Interviewer: A tyrosine sits on a helix of our target, the cell division protein SepF from Oscillospiraceae, offering both an aromatic face and a hydroxyl. The binder is a nanobody, and both chains are numbered sequentially rather than by an antibody scheme.

The target sequence is: MDRQMYSAASSDNMRPRIVICAPDRLEQTEDIVDQLQSGSSVLLNLGTSRRDIARRLLDFIAGVAYHNDNQVRRVAPSAYLILPYDAEVEADGYDDRYCG

The starting design is: EVQLVESGGGLVQPGGSLRLSCAASGRTLSRLNMAWFRQAPGQEREFVAGISAVDDEPLYADSVRGRFTNSRDNSKNTLYLQMNSLRAEDTAVYYCAASFGFDPDGKLREEDMHYWGQGTLVTVSS

The two are predicted to dock like this:
């Protein structure tokens, strides 16, 4: 059973990558931008950051998202999901692990 | 690049209705926060209603809640403000505004708007 060939040949090109980020300092912005520029989706959790830091992080990320035409959805009071422009999301409590 | 054009203003009697339109070009409305602000003579510009790019629920100033309805039509790339039960104090120039930023508190602040229309005058008088 060759898991590496299956993953390398087919899955890496077609699978979205989702990175969960919980920044609380402005210098963490560069890593978030690198993930977005590499085509990853980002779940941005600002729940532990100070309000002034969260605002500045969001201002910078908004510029990147604007340039990339990213989809941005607020999924909780202090959490944002930033997706590629063509992504589809289902958000009704569906657990993807059960279906595959 | 984004251009906003308001229309639908005019003279109306107290208790009447008007529908304002804001046609957007250059970018689809679903990627933008869109808001209506108004300014009466001698007063500061104030928030009226809006829809953020990241939330589905319209926001309203307390002074217009229940009387105004904010909606968008993505097929026409247009934001609407249905104004009912108009009062003399609703007399103002109404501005459409848009931004691509996100506010951590979910607010649509005047200072965060990147694009502004030229305004449309609404006069409510007997």
């Amino acid at each position: 059973m060759d898991r590496q060939m299956y993953s390398a040949a087919s899955s890496d090109n077609m699978r979205p990558r989702i990175v969960i980020c919980a920044p609380d300092r402005l210098e963490q912005t560069e890593d978030i931008v690198d993930q977005l520029q590499s085509g990853s989706s980002v779940l941005l959790n600002l729940g532990t950051s100070r309000r002034d830091i969260a605002r500045r992080l969001l201002d910078f990320i908004a510029g990147v998202a604007y340039h990339n035409d990213n989809q941005v959805r607020r999924v909780a009071p202090s959490a944002y999901l930033i997706l590629p422009y063509d992504a589809e999301v289902e958000a009704d409590g569906y657990d993807d692990r059960y279906c595959g | 690049e984004v251009q906003l054009v308001e229309s639908g203003g005019g003279l109306v009697q107290p208790g009447g209705s008007l529908r304002l339109s804001c046609a957007a070009s250059g970018r689809t409305l679903s990627r933008l926060n869109m808001a209506w602000f108004r300014q009466a003579p001698g007063q500061e510009r104030e928030f009226v209603a809006g829809i953020s790019a990241v939330d589905d629920e319209p926001l309203y100033a307390d002074s217009v809640r229940g009387r105004f309805t904010n909606s968008r039509d993505n097929s026409k790339n247009t934001l609407y403000l249905q104004m009912n039960s108009l009062r003399a104090e609703d007399t103002a120039v109404y501005y459409c505004a848009a931004s691509f930023g996100f506010d951590p508190d979910g607010k649509l602040r005047e200072e965060d708007m990147h694009y502004w229309g030229q305004g449309t005058l609404v006069t409510v008088s007997s």

How do they meet?

Designer: These structures and binding effects are model predictions, so experiments might show something different. That tyrosine, Tyr66, touches the binder's Arg27, Phe100 and Tyr115. CDR3 lies along the same helix, CDR2 pairs with a target strand, and CDR1 reaches Asp69 in a target loop. Each trial is compared with the baseline, the best design so far.

Interviewer: Trial 1 makes F100L and F102S in CDR3. What happens?

Designer: Predicted affinity decreases. Phe100 lies against the target's Gly63 and Tyr66, while Phe102 covers its Leu58, Ala62 and Val72. The variant has no reliable placement, so I can only infer that leucine and a small, polar serine cover this nonpolar surface poorly.

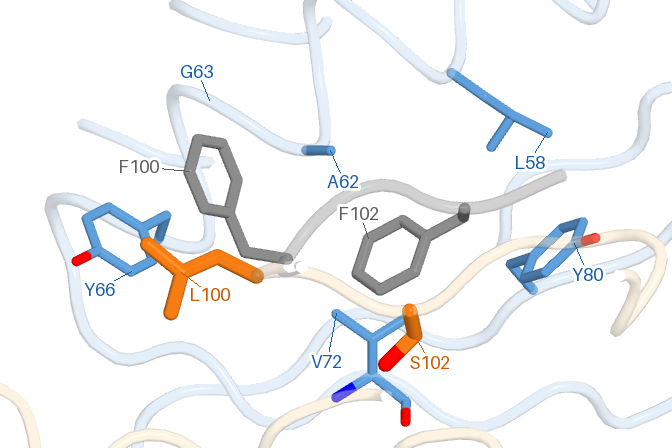
F100L and F102S laid onto the earlier pose near target Leu58, Tyr66 and Val72, with old side chains gray, new ones orange and target residues blue. Here and below, any dashes link polar atoms that lie close in one sampled model; some don't hold up in repeat predictions, and the text doesn't count them.

Interviewer: What about trial 2, D55E in CDR2 and Y115E in CDR3?

Designer: The calculation disfavors it. The binder's Asp55 forms a salt bridge with target Arg74, and Tyr115 hydrogen bonds to Tyr66. The new arrangement is uncertain. Glutamate keeps the charge at 55 but lengthens its reach, and at 115 it replaces a ring with a charge. Either could matter.

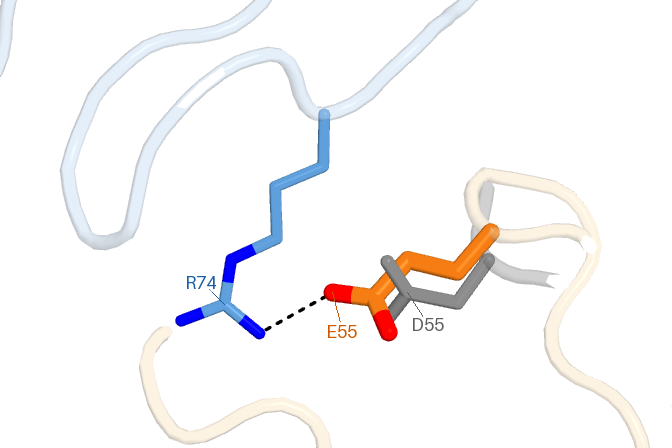
D55E beside target Arg74.

Interviewer: Trial 3 combines F100V and F102L.

Designer: Predicted affinity decreases, and the binder finds no dependable position. Both replacements are hydrophobic, so greasiness alone seems insufficient. Broad rings may be needed to span the target surface from Tyr66 to Leu58.

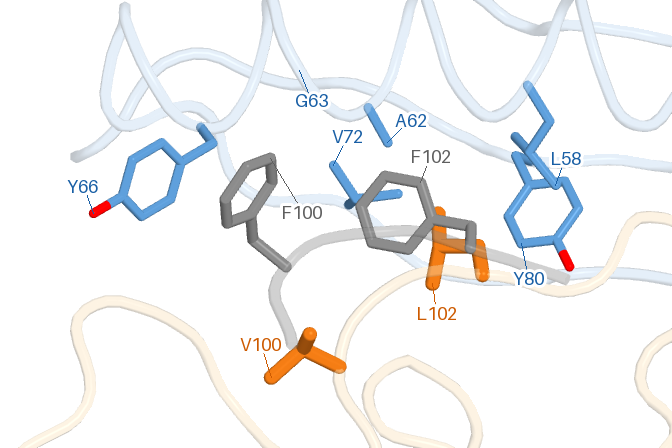
F100V and F102L near target Leu58, Ala62, Gly63 and Tyr66.

Interviewer: And trial 4, R31N in CDR1 with D112N in CDR3?

Designer: This pair is disfavored by the calculation. In the baseline, Arg31 pairs with target Asp69, and Asp112 with target Arg55. Neutral asparagine cannot make either salt bridge, a plausible cost, although the model gives no trustworthy complex to inspect.

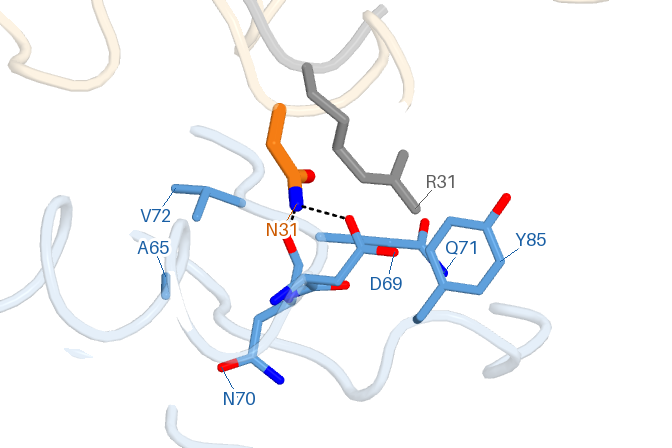
R31N near target Asp69, Asn70 and Gln71.

Interviewer: Trial 5 brings D55S and F102I.

Designer: Predicted affinity decreases, with the docking unresolved. Serine gives up the charge facing target Arg74, and isoleucine replaces the flat ring over target Leu58, Ala62 and Val72 with a smaller, branched group. Their effects cannot be separated.

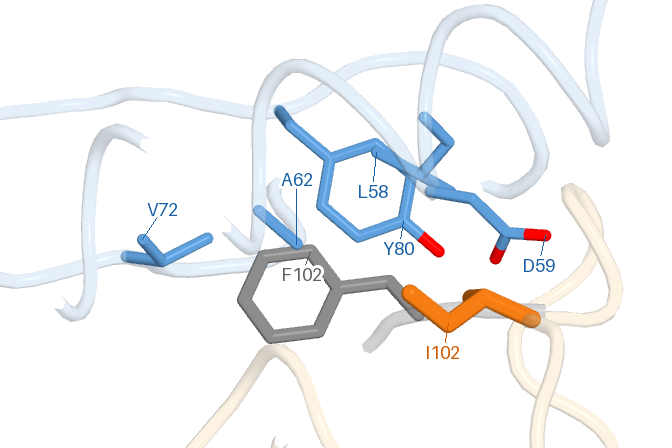
F102I near target Leu58, Ala62 and Val72.

Interviewer: How does trial 6 fare, with P104L and E110P in CDR3?

Designer: The calculation disfavors it. Pro104 rests against the target's Ala54, Arg55 and Leu58, while Glu110 has no lasting contact. Moving a proline changes where the loop can bend, which might disturb it, but no reliable geometry emerges to show that.

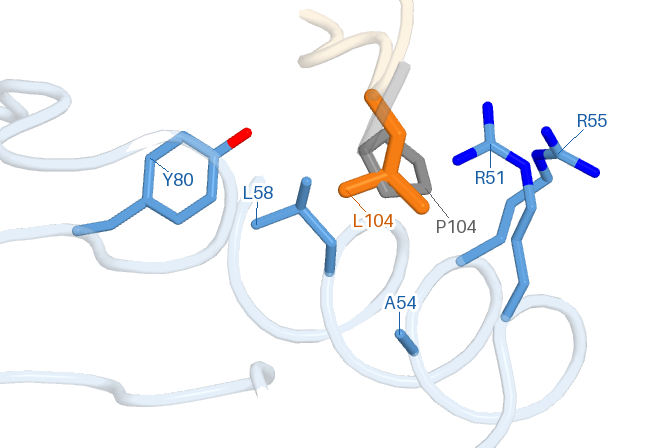
P104L near target Ala54, Arg55 and Leu58.

Interviewer: Trial 7 pairs P104L with G101R, also in CDR3.

Designer: Predicted affinity increases greatly, and this becomes the baseline. Gly101 only grazed target Ala62. Arg101 forms a salt bridge with target Asp59 and lies along Arg55, despite their like charges. Leu104 touches target Arg51, Ala54 and Arg55, and the binder's Leu32 gains contact with Tyr66.

Around target Arg55, the salt bridges from Asp103 and Asp112 disappear, as does a close approach by the binder's like-charged Arg109. The new Asp59 pairing is a plausible source of the gain, but neither edit is tested alone.

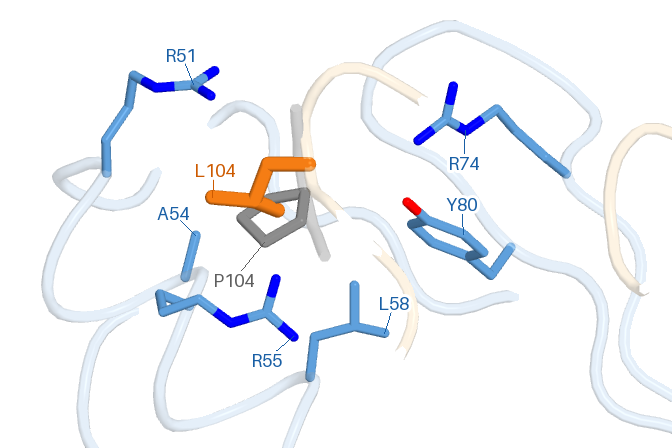
P104L near target Arg51, Ala54 and Arg55.

Interviewer: What of trial 8, R31Y in CDR1 and A53S in CDR2?

Designer: It is disfavored by the calculation. Arg31 bridges to target Asp69 and hydrogen bonds to the backbone of Asp69, Asn70 and Tyr85. Tyr31 retains the Asn70 bond and touches Tyr66, but the binder's Arg27 loses its Asp69 bridge and Tyr66 backbone bond, and Leu32 leaves Tyr66. Ser53, like alanine, merely brushes target Val72. Small gains in CDR3 apparently cannot offset the weakened CDR1 network.

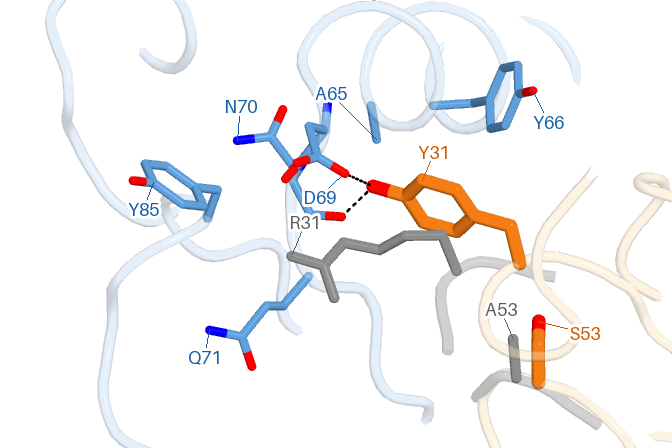
R31Y and A53S, with target Tyr66, Asp69 and Asn70.

Interviewer: Trial 9 makes V54I in CDR2 and F100W in CDR3.

Designer: Predicted affinity increases, so both edits carry forward. Ile54 keeps valine's contacts with target Val72, Arg73 and Arg74, including the backbone pairing with Arg74, and also reaches Tyr80. Trp100 covers target Gly63 as well as Tyr66, where phenylalanine in the last baseline met only Tyr66. Glycine has no side chain, leaving room for a broad ring. Fuller packing probably outweighs the loss of Arg27's bridge to target Asp69.

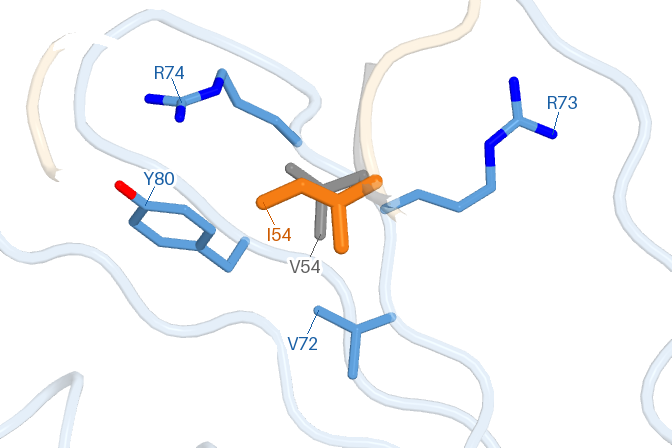
V54I beside target Val72, Arg73, Arg74 and Tyr80.

Interviewer: And W100M with F102V, in trial 10?

Designer: Predicted affinity decreases sharply, and the model cannot place the binder with confidence. Flexible methionine and short valine replace the rings covering target Gly63, Tyr66, Leu58, Ala62 and Val72. This fits the idea that the helix needs broad aromatic surfaces.

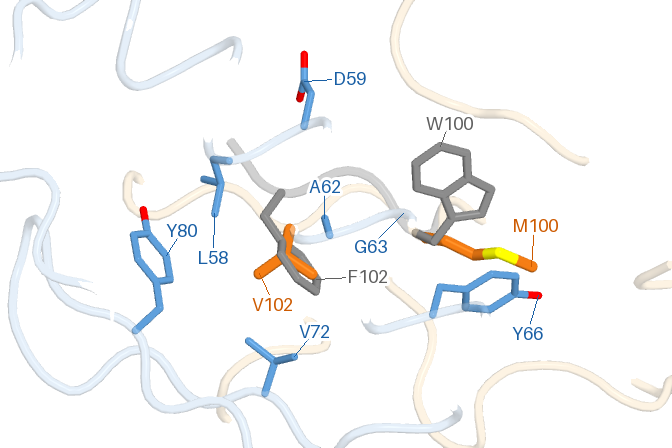
W100M and F102V laid onto the earlier pose near target Leu58, Ala62 and Tyr66.

Interviewer: Trial 11 introduces A53P in CDR2 and H114N in CDR3.

Designer: The calculation favors it, making it the new baseline. Pro53 only skims target Val72 and Arg73, and position 114 has no persistent contact before or after. Elsewhere, Asp103 and Asp112 regain their salt bridges with target Arg55. The edited residues' own contacts do not explain the gain, so an effect on loop shape is only a guess.

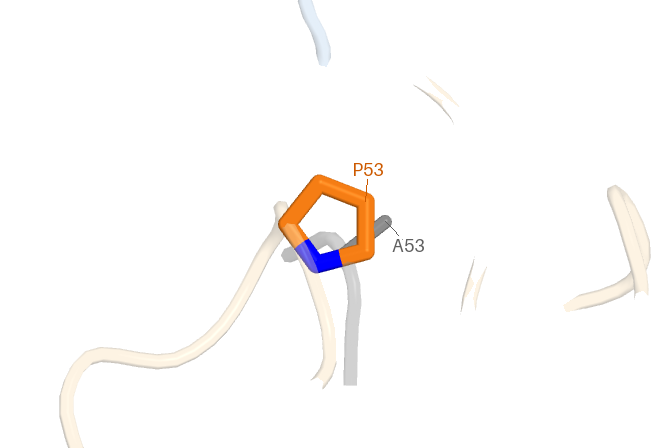
A53P, with no target residue close enough to be drawn.

Interviewer: Trial 12 makes R27G in CDR1 and F102G in CDR3.

Designer: It is strongly disfavored by the calculation, with no credible docked structure. Arg27 lies against target Tyr66 and bonds to its backbone. Phe102 covers the nonpolar patch and makes a backbone hydrogen bond to target Arg55. Glycine removes both side chains and probably loosens both loops.

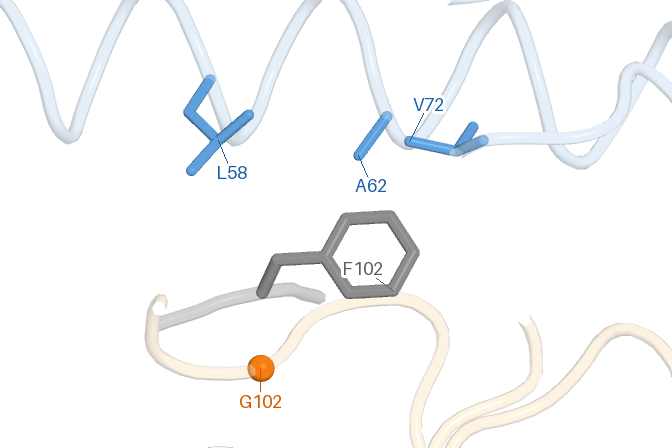
F102G laid onto the earlier pose near target Leu58, Ala62 and Val72.

Interviewer: What comes of R27L and R31Y in trial 13?

Designer: A large decrease in predicted affinity, and an uncertain placement. These CDR1 arginines supply hydrogen bonds to the target backbone from Tyr66 into the adjoining loop, plus Arg31's bridge to Asp69. Leucine and tyrosine offer bulk, but probably cannot replace those charged hydrogen bond donors.

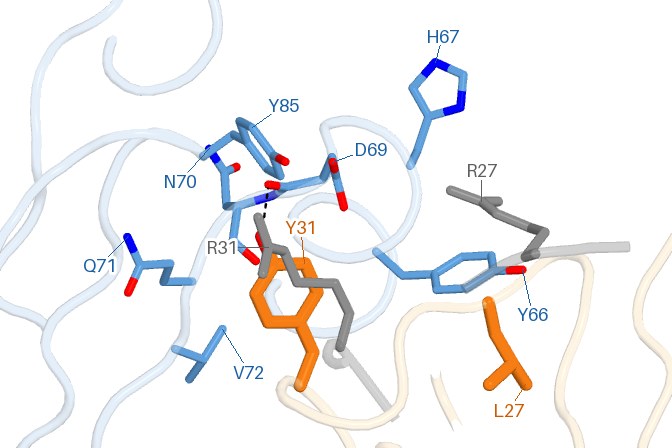
R27L and R31Y near target Tyr66, Asp69, Asn70 and Tyr85.

Interviewer: Trial 14 tries F102M and L104F in CDR3.

Designer: The calculation strongly disfavors it. Met102 still meets target Leu58 and Ala62, but loses Val72 and the backbone bond to Arg55. Phe104 keeps target Ala54 and Arg55, but loses Arg51 and the backbone bond to Arg74. The binder's Ile54 also leaves Tyr80, Asp103 loses its bridge, and Arg109 approaches the like-charged target Arg55. Shifting the ring along the loop seems to spoil the fit.

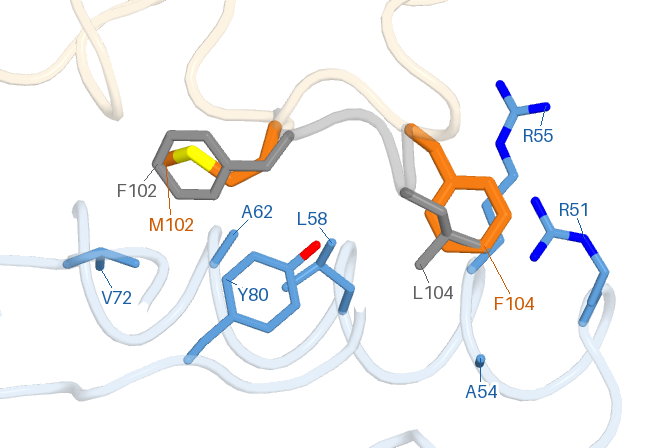
F102M and L104F near target Arg51, Arg55, Leu58 and Val72.

Interviewer: And trial 15, I54F in CDR2 with D105E in CDR3?

Designer: Predicted affinity decreases substantially. Glu105 preserves aspartate's bridge to target Arg51. Phe54, however, contacts target Gln71, Val72 and Arg73, giving up Tyr80 and the backbone pairing with Arg74 while bonding to Arg73. The binder's Asp55 loses its Arg74 bridge, and CDR3 gains contact with target Tyr80 and Leu58 as Phe102 leaves Ala62. I suspect the ring is too bulky to preserve the strand pairing.

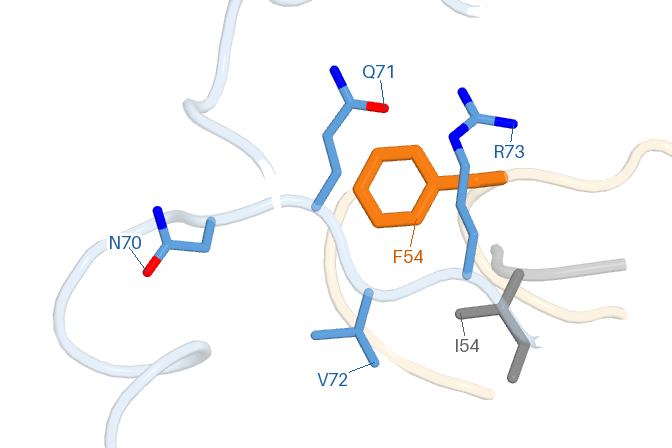
I54F near target Gln71, Val72 and Arg73, with the old binder laid onto the new pose.

Interviewer: Trial 16 makes P53Q in CDR2 and D112Q in CDR3.

Designer: This is disfavored by the calculation. Gln53 only brushes target Val72. Neutral Gln112 loses the bridge to target Arg55, and Asp103's bridge goes too. Leu104 gains target Leu58, and Arg101 is no longer close to Arg55, but these apparently do not compensate for the lost charge pairs.

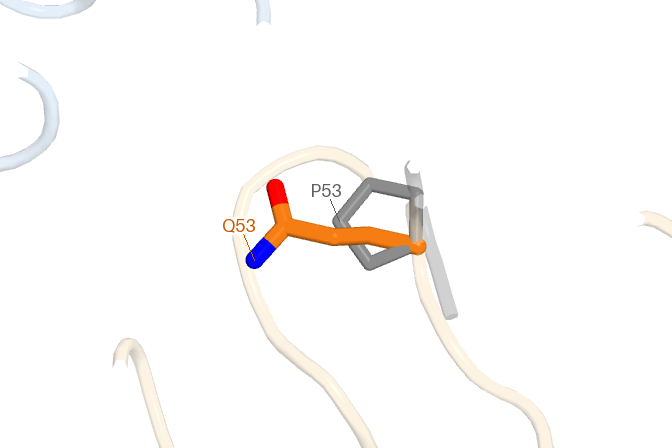
P53Q, with no target residue near enough to be drawn.

Interviewer: How about R27Y and R31V in trial 17?

Designer: Predicted affinity decreases steeply, and the complex is poorly defined. Valine's side chain cannot reproduce Arg31's bonds to the target's Asp69 loop, and tyrosine lacks the charged tip Arg27 brings to the Tyr66 backbone. The likely cost is again CDR1's polar network.

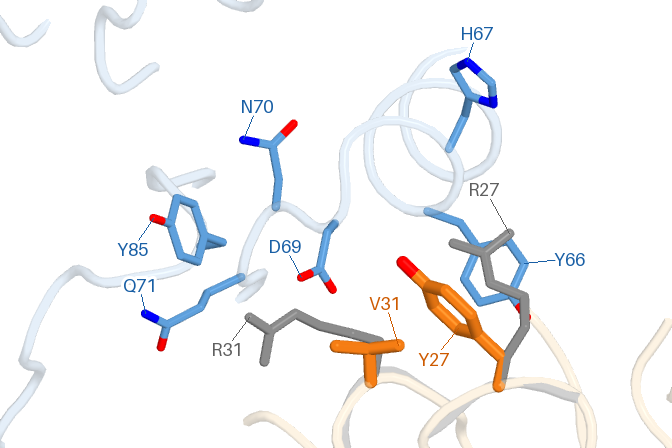
R27Y and R31V laid onto the earlier pose near target Tyr66, Asp69 and Asn70.

Interviewer: Trial 18 combines R31F in CDR1 and D55N in CDR2.

Designer: The calculation disfavors it. Phe31 touches target Gln71 and Tyr85, but loses arginine's hydrogen bonds and Asp69 bridge. Asn55 makes a hydrogen bond to target Arg74 in place of a salt bridge, and Ile54 loses its backbone pairing there. Tyr115 regains a bond to target Tyr66, evidently too little in exchange.

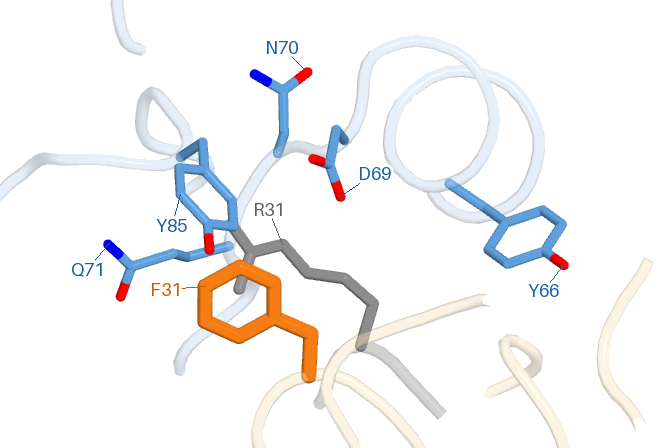
R31F near target Asp69, Gln71 and Tyr85.

Interviewer: Which design comes out best overall?

Designer: The one from trial 11, carrying A53P, V54I, F100W, G101R, P104L and H114N. Its predicted affinity is far higher than the start's, and its interface is modelled with confidence.

Its sequence is: EVQLVESGGGLVQPGGSLRLSCAASGRTLSRLNMAWFRQAPGQEREFVAGISPIDDEPLYADSVRGRFTNSRDNSKNTLYLQMNSLRAEDTAVYYCAASWRFDLDGKLREEDMNYWGQGTLVTVSS

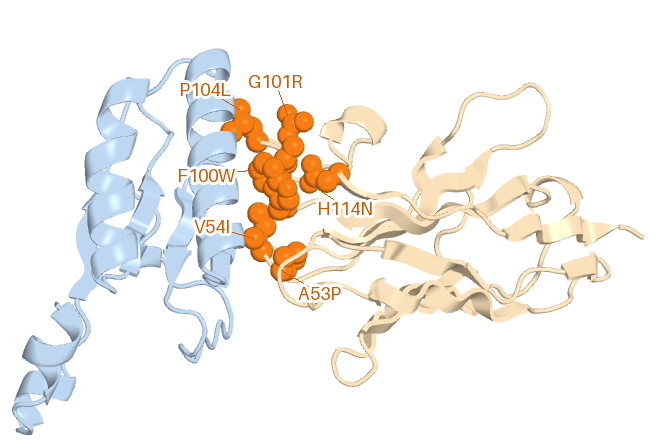
The final complex, with the target pale blue, the binder pale orange and side chains that differ from the start as orange spheres.

Interviewer: So what does this target want from a binder?

Designer: Since edits come in pairs, single preferences are inferences. The predictions favor aromatic rings along the helix: Trp100 over target Ala62, Gly63 and Tyr66, and Phe102 over Leu58, Ala62 and Val72. They favor medium-sized aliphatic groups nearby, with Leu104 on the helix and Ile54 on the strand, where backbone pairing with target Arg74 is preserved.

Around that core, they favor matched charges. The binder's Arg31 and Arg101 meet target Asp69 and Asp59, while Arg27 bonds to the Tyr66 backbone. The binder's Asp55, Asp56 and Asp105 meet target Arg74, Arg73 and Arg51 respectively, and Asp103 and Asp112 share target Arg55.

By these predictions, a design should avoid giving up the rings at 100 and 102, putting phenylalanine at 54 or 104, replacing the CDR1 arginines, or neutralizing the aspartates at 55 and 112.